Designing a minibinder against a DUF2218 domain

Target, a DUF2218 domain-containing protein from Pseudomonadales: MLKAIANVETASPSINMKKLLRHFSHKIEVQFDDHIGSASFPFGDAYLEAGESVLAIHVKADDEESMTRLQAVIADHLVRFASKETLTIQWESVTP

Starting binder, 88 residues: SNLDGLPPEERRRALKIIFPRLKARIKVLVLKMAEAKRRGDRRAYERAEGLWDDAVSAADDVANELGLNRVMDSFQDRQMRIYKRLIQ

The predicted pose of the binder on its target:
Amino acid sequence: MLKAIANVETASPSINMKKLLRHFSHKIEVQFDDHIGSASFPFGDAYLEAGESVLAIHVKADDEESMTRLQAVIADHLVRFASKETLTIQWESVTP
Amino acid sequence: SNLDGLPPEERRRALKIIFPRLKARIKVLVLKMAEAKRRGDRRAYERAEGLWDDAVSAADDVANELGLNRVMDSFQDRQMRIYKRLIQ
């Protein structure tokens, strides 16, 4: 089980989290409120925490291919939804 | 956009007109997505889904600026319930 985190600085953590999760809500199991959210993709799981100025994104996947795919899906959509911002999304592997 | 140059109160009044129009557009797009999904028309489905994504993103932004996030959340929950029922 591989794990990674991105701490994304954004002016609108909660709204960007909701836009991301709402986008997938017709396809996969998602749950969210103003502060936390989760999504169950076929290739891995995401857990999100919306703070004051940071959206913390935790991901887990069984292998490197799935992890790369999950990270790309999340990052590409988040950047698209935050079109009036420049988001820097840097994934850091979590070692046990 | 055309709203970026308006004084704040004029911008807010314009957004109050725009928000219900975006919600109406989302309702139409949910029906189009469901119809395309039911008949197996992949190209029509993908087109409606893309337009739906754009409309929802715009509505989320407007709702946030107007302080109507609760209204938007309730609206979208209802729309997804409708969609899922229509494609069964």

The site is largely basic. Target helices supply Ile15, Lys18, Lys19, Arg22, His23, Ser25, Arg80 and Phe81, while loops supply His26, Lys27, Asp34 and Lys84. The binder approaches mainly with helices 2 and 3, setting carboxylates against Lys18, Lys19, Arg22 and Lys27 and gathering Met33, Tyr45, Glu49, Trp52, Met80 and Tyr83 around the target's His26.

All structures here, and all gains, losses and neutral effects, are computational estimates rather than measurements. Each trial modifies the best design so far, called the baseline.

1. If D4E is applied, predicted binding stays about flat. Asp4, in a binder loop, only grazes the target's Lys84, and the longer glutamate finds no steady partner. The charge is conserved and there is little contact to lose, which probably explains the indifference. The baseline stands.

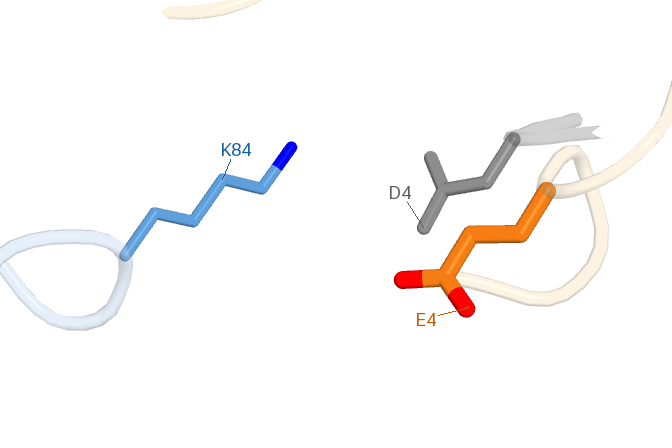
D4E near the target's Lys84, with the old side chain gray, the new one orange and target residues blue. Only one of the repeated predictions is pictured each time, with dashes for its possible hydrogen bonds; the text goes by what most predictions agree on, which may be fewer bonds.

2. D60Y probably gives a better binder. Asp60, on helix 2, rests against the target's Lys19 and forms a salt bridge with Arg22. Tyrosine gives up the charge but spreads across Ile15, Lys18, Lys19 and Arg22, hydrogen-bonding to the last. Lysine and arginine have long hydrocarbon stems, so a ring can plausibly gain more by covering them than a carboxylate gains at their tips. Elsewhere, the binder's Asp54 acquires a salt bridge to the target's Arg80, and its Ser57 and Asp73 settle against Lys19 and Lys18, respectively. Tyr60 enters the baseline.

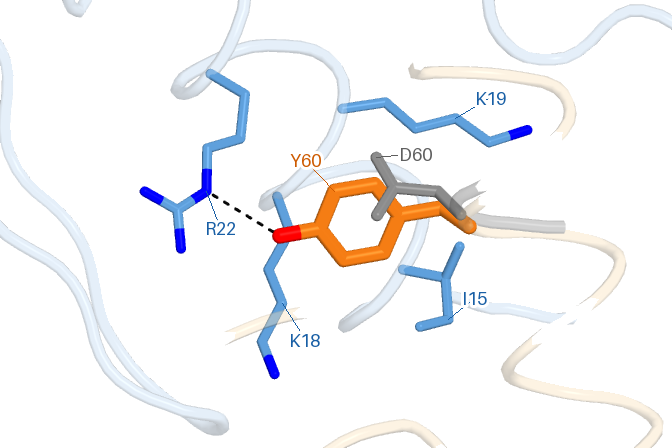
D60Y with the target's Ile15, Lys18, Lys19 and Arg22.

3. Q76H is predicted to make the binder bind much worse. Gln76, on helix 3, lies against the target's Arg22; with histidine, the binder cannot be placed reliably. A rigid ring may fit poorly where a flexible chain serves, though there are no dependable new contacts to check this against. Gln76 stays.

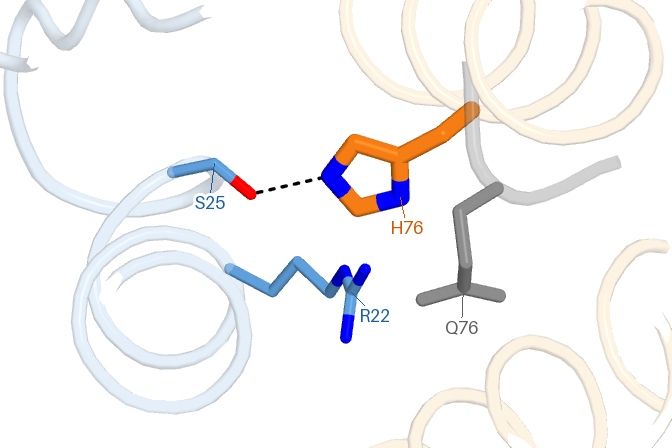
Q76H with the target's Arg22 and Ser25.

4. Once S57N is made, the binder is expected to grip far more loosely than the baseline. Ser57, on helix 2, touches and hydrogen-bonds to the target's Lys19, whereas asparagine leans on Phe81 instead. The bridge from binder Asp54 to Arg80 disappears, and binder Tyr60 and Asp73 no longer pack against Lys18. Such scattered losses suggest that the larger side chain shifts the fit of the whole binder. Serine is retained.

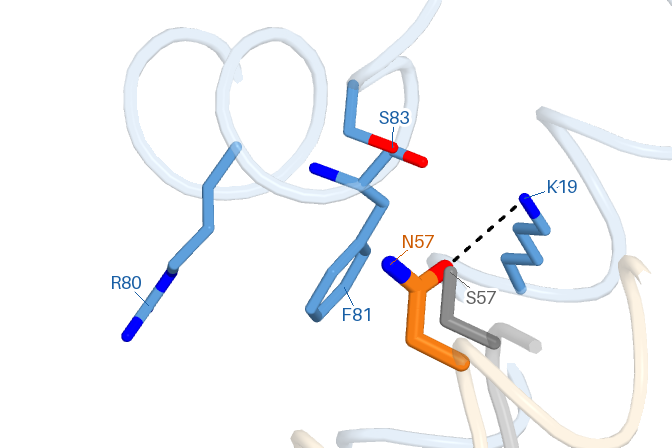
S57N with the target's Lys19, Arg80 and Phe81.

5. E49Q/W52Y/D53W destabilizes the modelled complex. All three positions lie on helix 2. Glu49 packs against and hydrogen-bonds to the target's His26 and pairs with Lys27; neutral glutamine merely brushes Lys27. Trp52 covers His23 and His26, while the smaller tyrosine hardly reaches His26. Trp53 does lie against Arg22, His23 and His26, but gives up the aspartate's hydrogen bond to His23, contact with Phe81 and bridge to Arg80. Binder Met33 also leaves His26, and Tyr60 leaves Lys18. The new bulk apparently fails to repay these losses, but blame cannot be divided, and none of the replacements is kept.

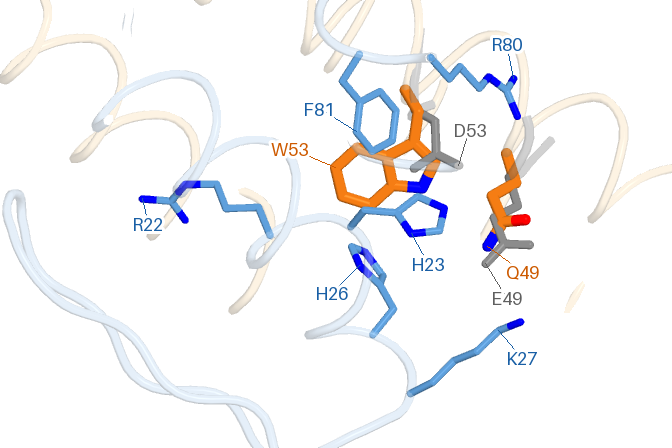
D53W and E49Q with the target's Arg22, His23, His26, Lys27, Arg80 and Phe81.

6. If D77E is applied, predicted binding falls sharply. In the baseline, Asp77 on helix 3 forms a salt bridge with the target's Arg22. Glutamate has the same charge yet scarcely touches that arginine. One extra methylene seems to carry the carboxylate out of position, so even a conservative replacement can be costly. Asp77 remains.

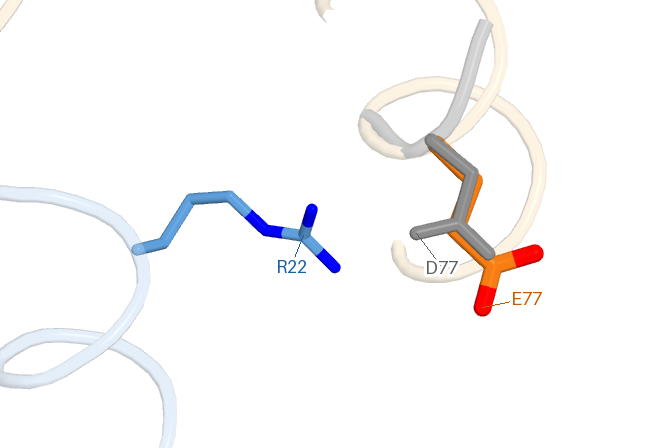
D77E with the target's Arg22.

7. D53E/Y60F/D77Q probably gives a much worse binder. No trustworthy bound arrangement emerges. The replacements lengthen the binder side chain facing the target's His23, Arg80 and Phe81, remove the Tyr60 hydroxyl beside Arg22, and neutralize Asp77, another partner of Arg22. Any could matter, so this does not show that phenylalanine alone would fail. The baseline is unchanged.

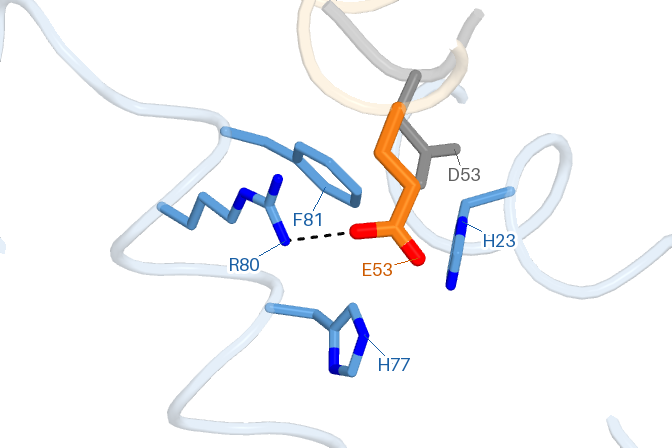
D53E with the target's His23, Arg80 and Phe81.

8. Y60N is predicted to make the binder bind far worse. Its position on the target becomes uncertain. Asparagine can hydrogen-bond, but it is presumably too small to replace the ring's coverage of the target's Ile15, Lys18, Lys19 and Arg22. Tyr60 stays.

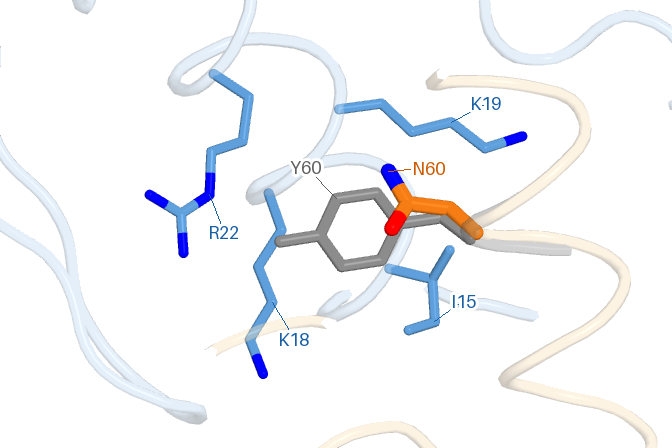
Y60N, laid onto the earlier design's pose, with the target's Ile15, Lys18, Lys19 and Arg22.

9. Once D53S is made, the binder is expected to grip far more tightly than the baseline. Serine preserves the hydrogen bond to the target's His23 while giving up the aspartate's packing on His23 and Phe81 and its bridge to Arg80. Binder Ser57 gains contact with Phe81 but loses its hydrogen bond to Lys19, and a bridge from binder Arg70 to target Asp34 also goes. These contacts alone do not explain the gain. Perhaps a small neutral group relieves crowding, or avoids the cost of stripping water from a carboxylate. Ser53 joins the baseline.

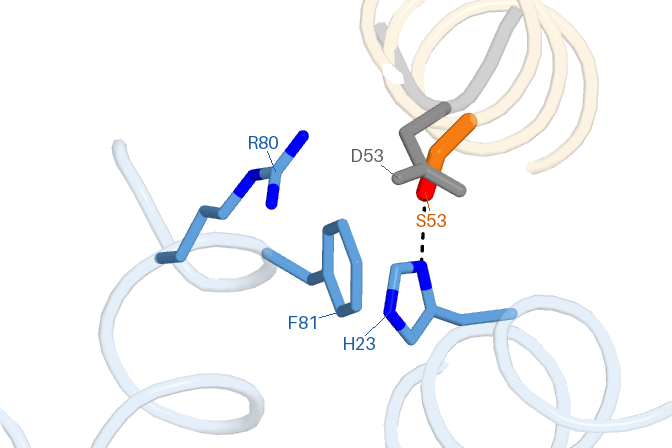
D53S with the target's His23, Arg80 and Phe81.

10. Y60D greatly destabilizes the modelled complex. The restored aspartate bridges to the target's Arg22 and touches Ile15, Lys19 and Arg22, but does not reach Lys18. Although binder Val56 gains contact with Arg22, Asp77 loses its bridge to that residue and Asp73 loses a backbone hydrogen bond with it. As in trial 2, the ring appears more valuable than the charge, perhaps partly because it holds Arg22 where helix 3 can engage it. Tyrosine is retained.

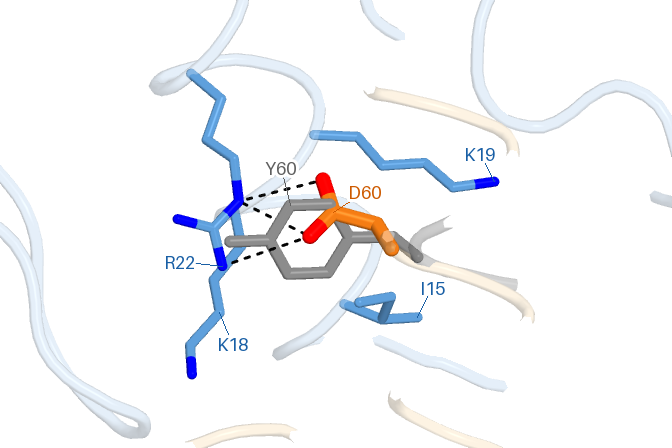
Y60D with the target's Ile15, Lys18, Lys19 and Arg22.

11. If E49D/D61E/D77H is applied, predicted binding drops steeply. The calculation yields no convincing complex. Each replacement alters a salt-bridging binder residue: Glu49, paired with the target's Lys27, is shortened; Asp61, paired with Lys19 from helix 2, is lengthened; and Asp77, paired with Arg22, loses its negative charge. Disturbed charge pairing is a reasonable explanation, though the individual effects are unresolved. All three are discarded.

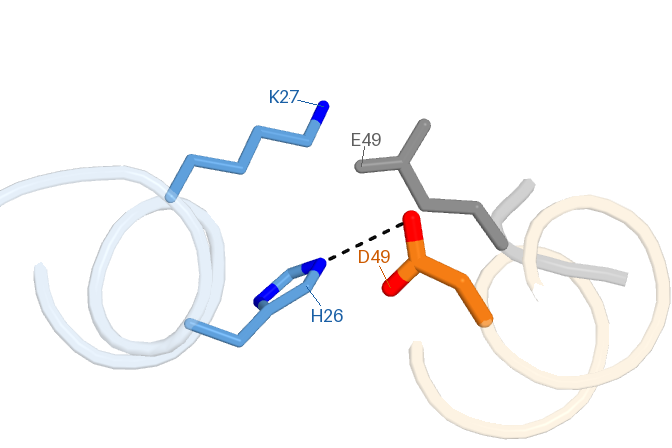
E49D with the target's His26 and Lys27.

12. E49Q/D54G/D77N probably gives a far worse binder. Again the binding mode is undetermined. The binder loses the carboxylates that pair with the target's Lys27, Arg80 and Arg22, respectively, which should weaken its attraction to this basic surface. The trial cannot tell us which loss matters most, and the baseline stands.

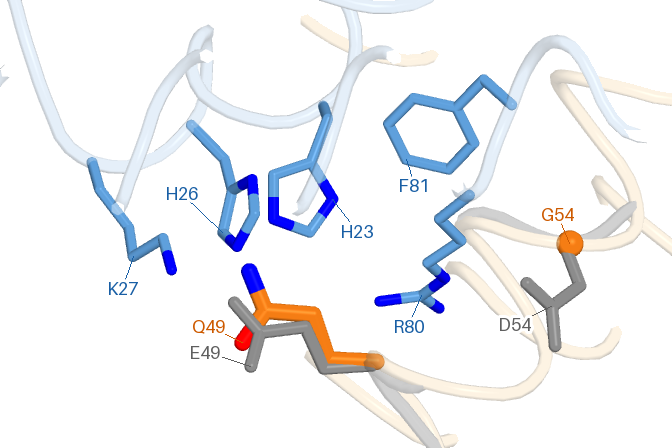
E49Q and D54G, laid onto the earlier design's pose, with the target's His23, His26, Lys27, Arg80 and Phe81.

13. Q76H, now on the baseline containing Ser53, is predicted to make binding much worse. Glutamine's contact with the target's Arg22 once more gives way to a complex that cannot be modelled with confidence. Agreement with trial 3 suggests a local difficulty with histidine, whether position 53 holds aspartate or serine. The replacement is dropped.

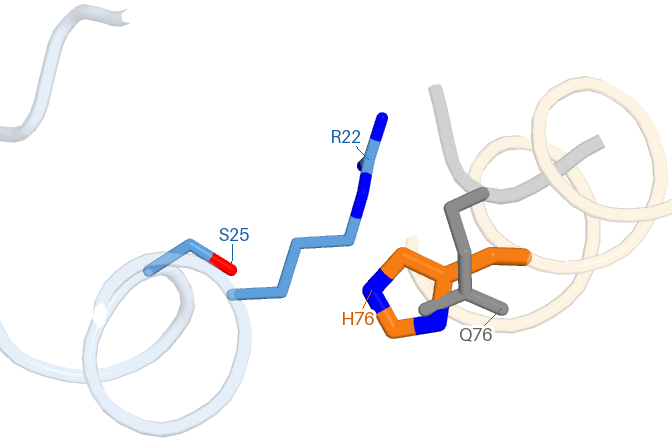
Q76H beside the target's Arg22 and Ser25.

14. Once D54G is made alone, the binder is expected to hold the target far more loosely than the baseline does. No reliable placement is found. Glycine removes the bridge to the target's Arg80 and also tends to destabilize helices, so either the lost pairing or a looser helix 2 could be responsible. This replacement could by itself account for the result of trial 12. Asp54 stays.

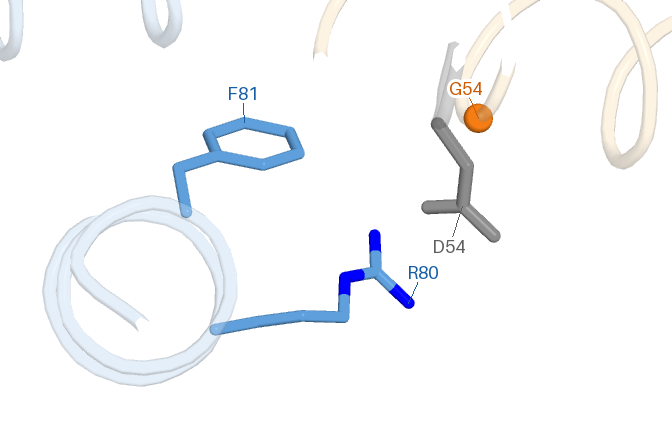
D54G with the target's Arg80 and Phe81.

15. A14V/G50D/Q76E stabilizes the modelled complex. Position 14, on helix 1, has no lasting target contact as alanine or valine. Gly50, on helix 2, only skims the target's Arg80, whereas aspartate adds a salt bridge and a backbone hydrogen bond with it. Glu76 keeps glutamine's shape and its packing on Arg22 while bringing negative charge near the basic patch. Asp50 offers the most visible explanation, but no variant isolates it. All three enter the baseline.

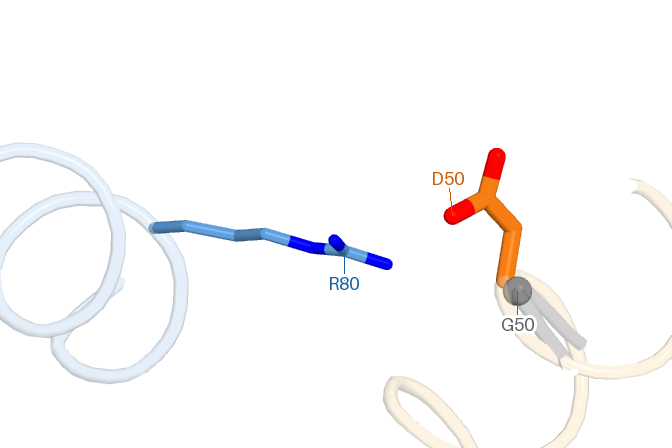
G50D with the target's Arg80.

16. If Y60Q is applied, predicted binding goes down a long way. Of the tyrosine's target partners, glutamine keeps only Lys19. Binder Glu76 gains a bridge to Arg22, but Asp73 loses its bridge and backbone hydrogen bond with Arg22, along with its packing on Lys18. As with aspartate and asparagine, a smaller polar side chain seems unable to do the ring's work. Tyr60 is kept.

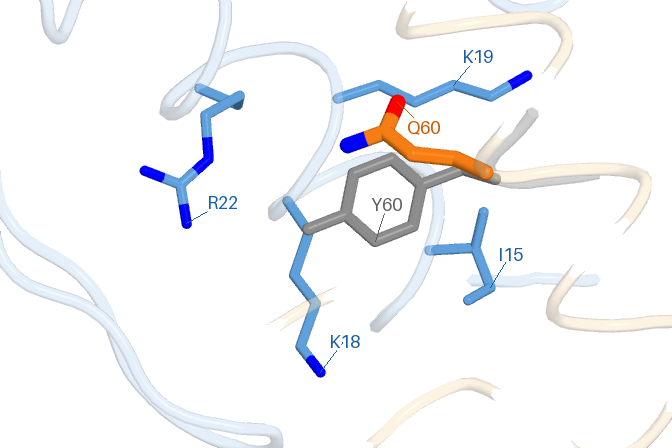
Y60Q with the target's Ile15, Lys18, Lys19 and Arg22.

The best design overall is that of trial 15, carrying A14V/G50D/D53S/D60Y/Q76E. It is predicted to bind far better than the start, and its interface is modelled with confidence.

Final binder: SNLDGLPPEERRRVLKIIFPRLKARIKVLVLKMAEAKRRGDRRAYERAEDLWSDAVSAAYDVANELGLNRVMDSFEDRQMRIYKRLIQ

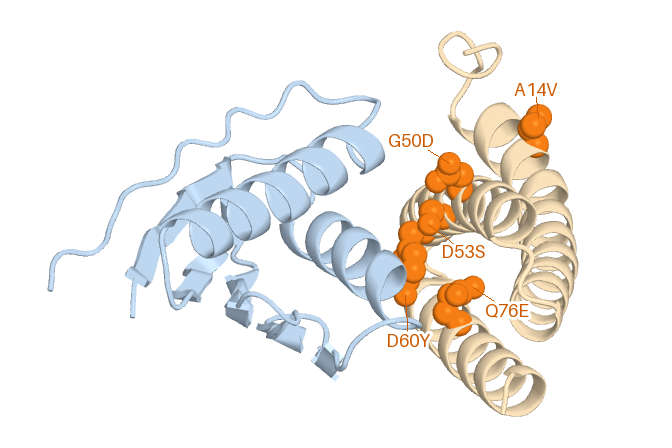
The whole final complex, with the target pale blue, the binder pale orange and side chains that differ from the start as orange spheres.

The predictions favor an acidic binder face with well-placed aromatic rings. Binder position 60 is best served by tyrosine, lying across the target's Ile15, Lys18, Lys19 and Arg22. Positions 53 and 57 favor small serines, facing His23 and the Lys19 and Phe81 pair, respectively. Asp54 toward Arg80 and Asp77 toward Arg22 have the clearest support among the carboxylates. The final model also pairs Glu49 with Lys27, Asp50 with Arg80, Asp61 with Lys19, and Asp73 with Lys18 and Arg22, and keeps Trp52 and its neighbors around His26, though none of these is tested alone. Position 76 accommodates glutamine or glutamate against Arg22.

The predictions argue against smaller polar residues at binder position 60, asparagine at 57, glycine at 54, histidine at 76 and even glutamate at 77. On this basic surface, negative charge appears to help only where the side chain's size and reach also fit.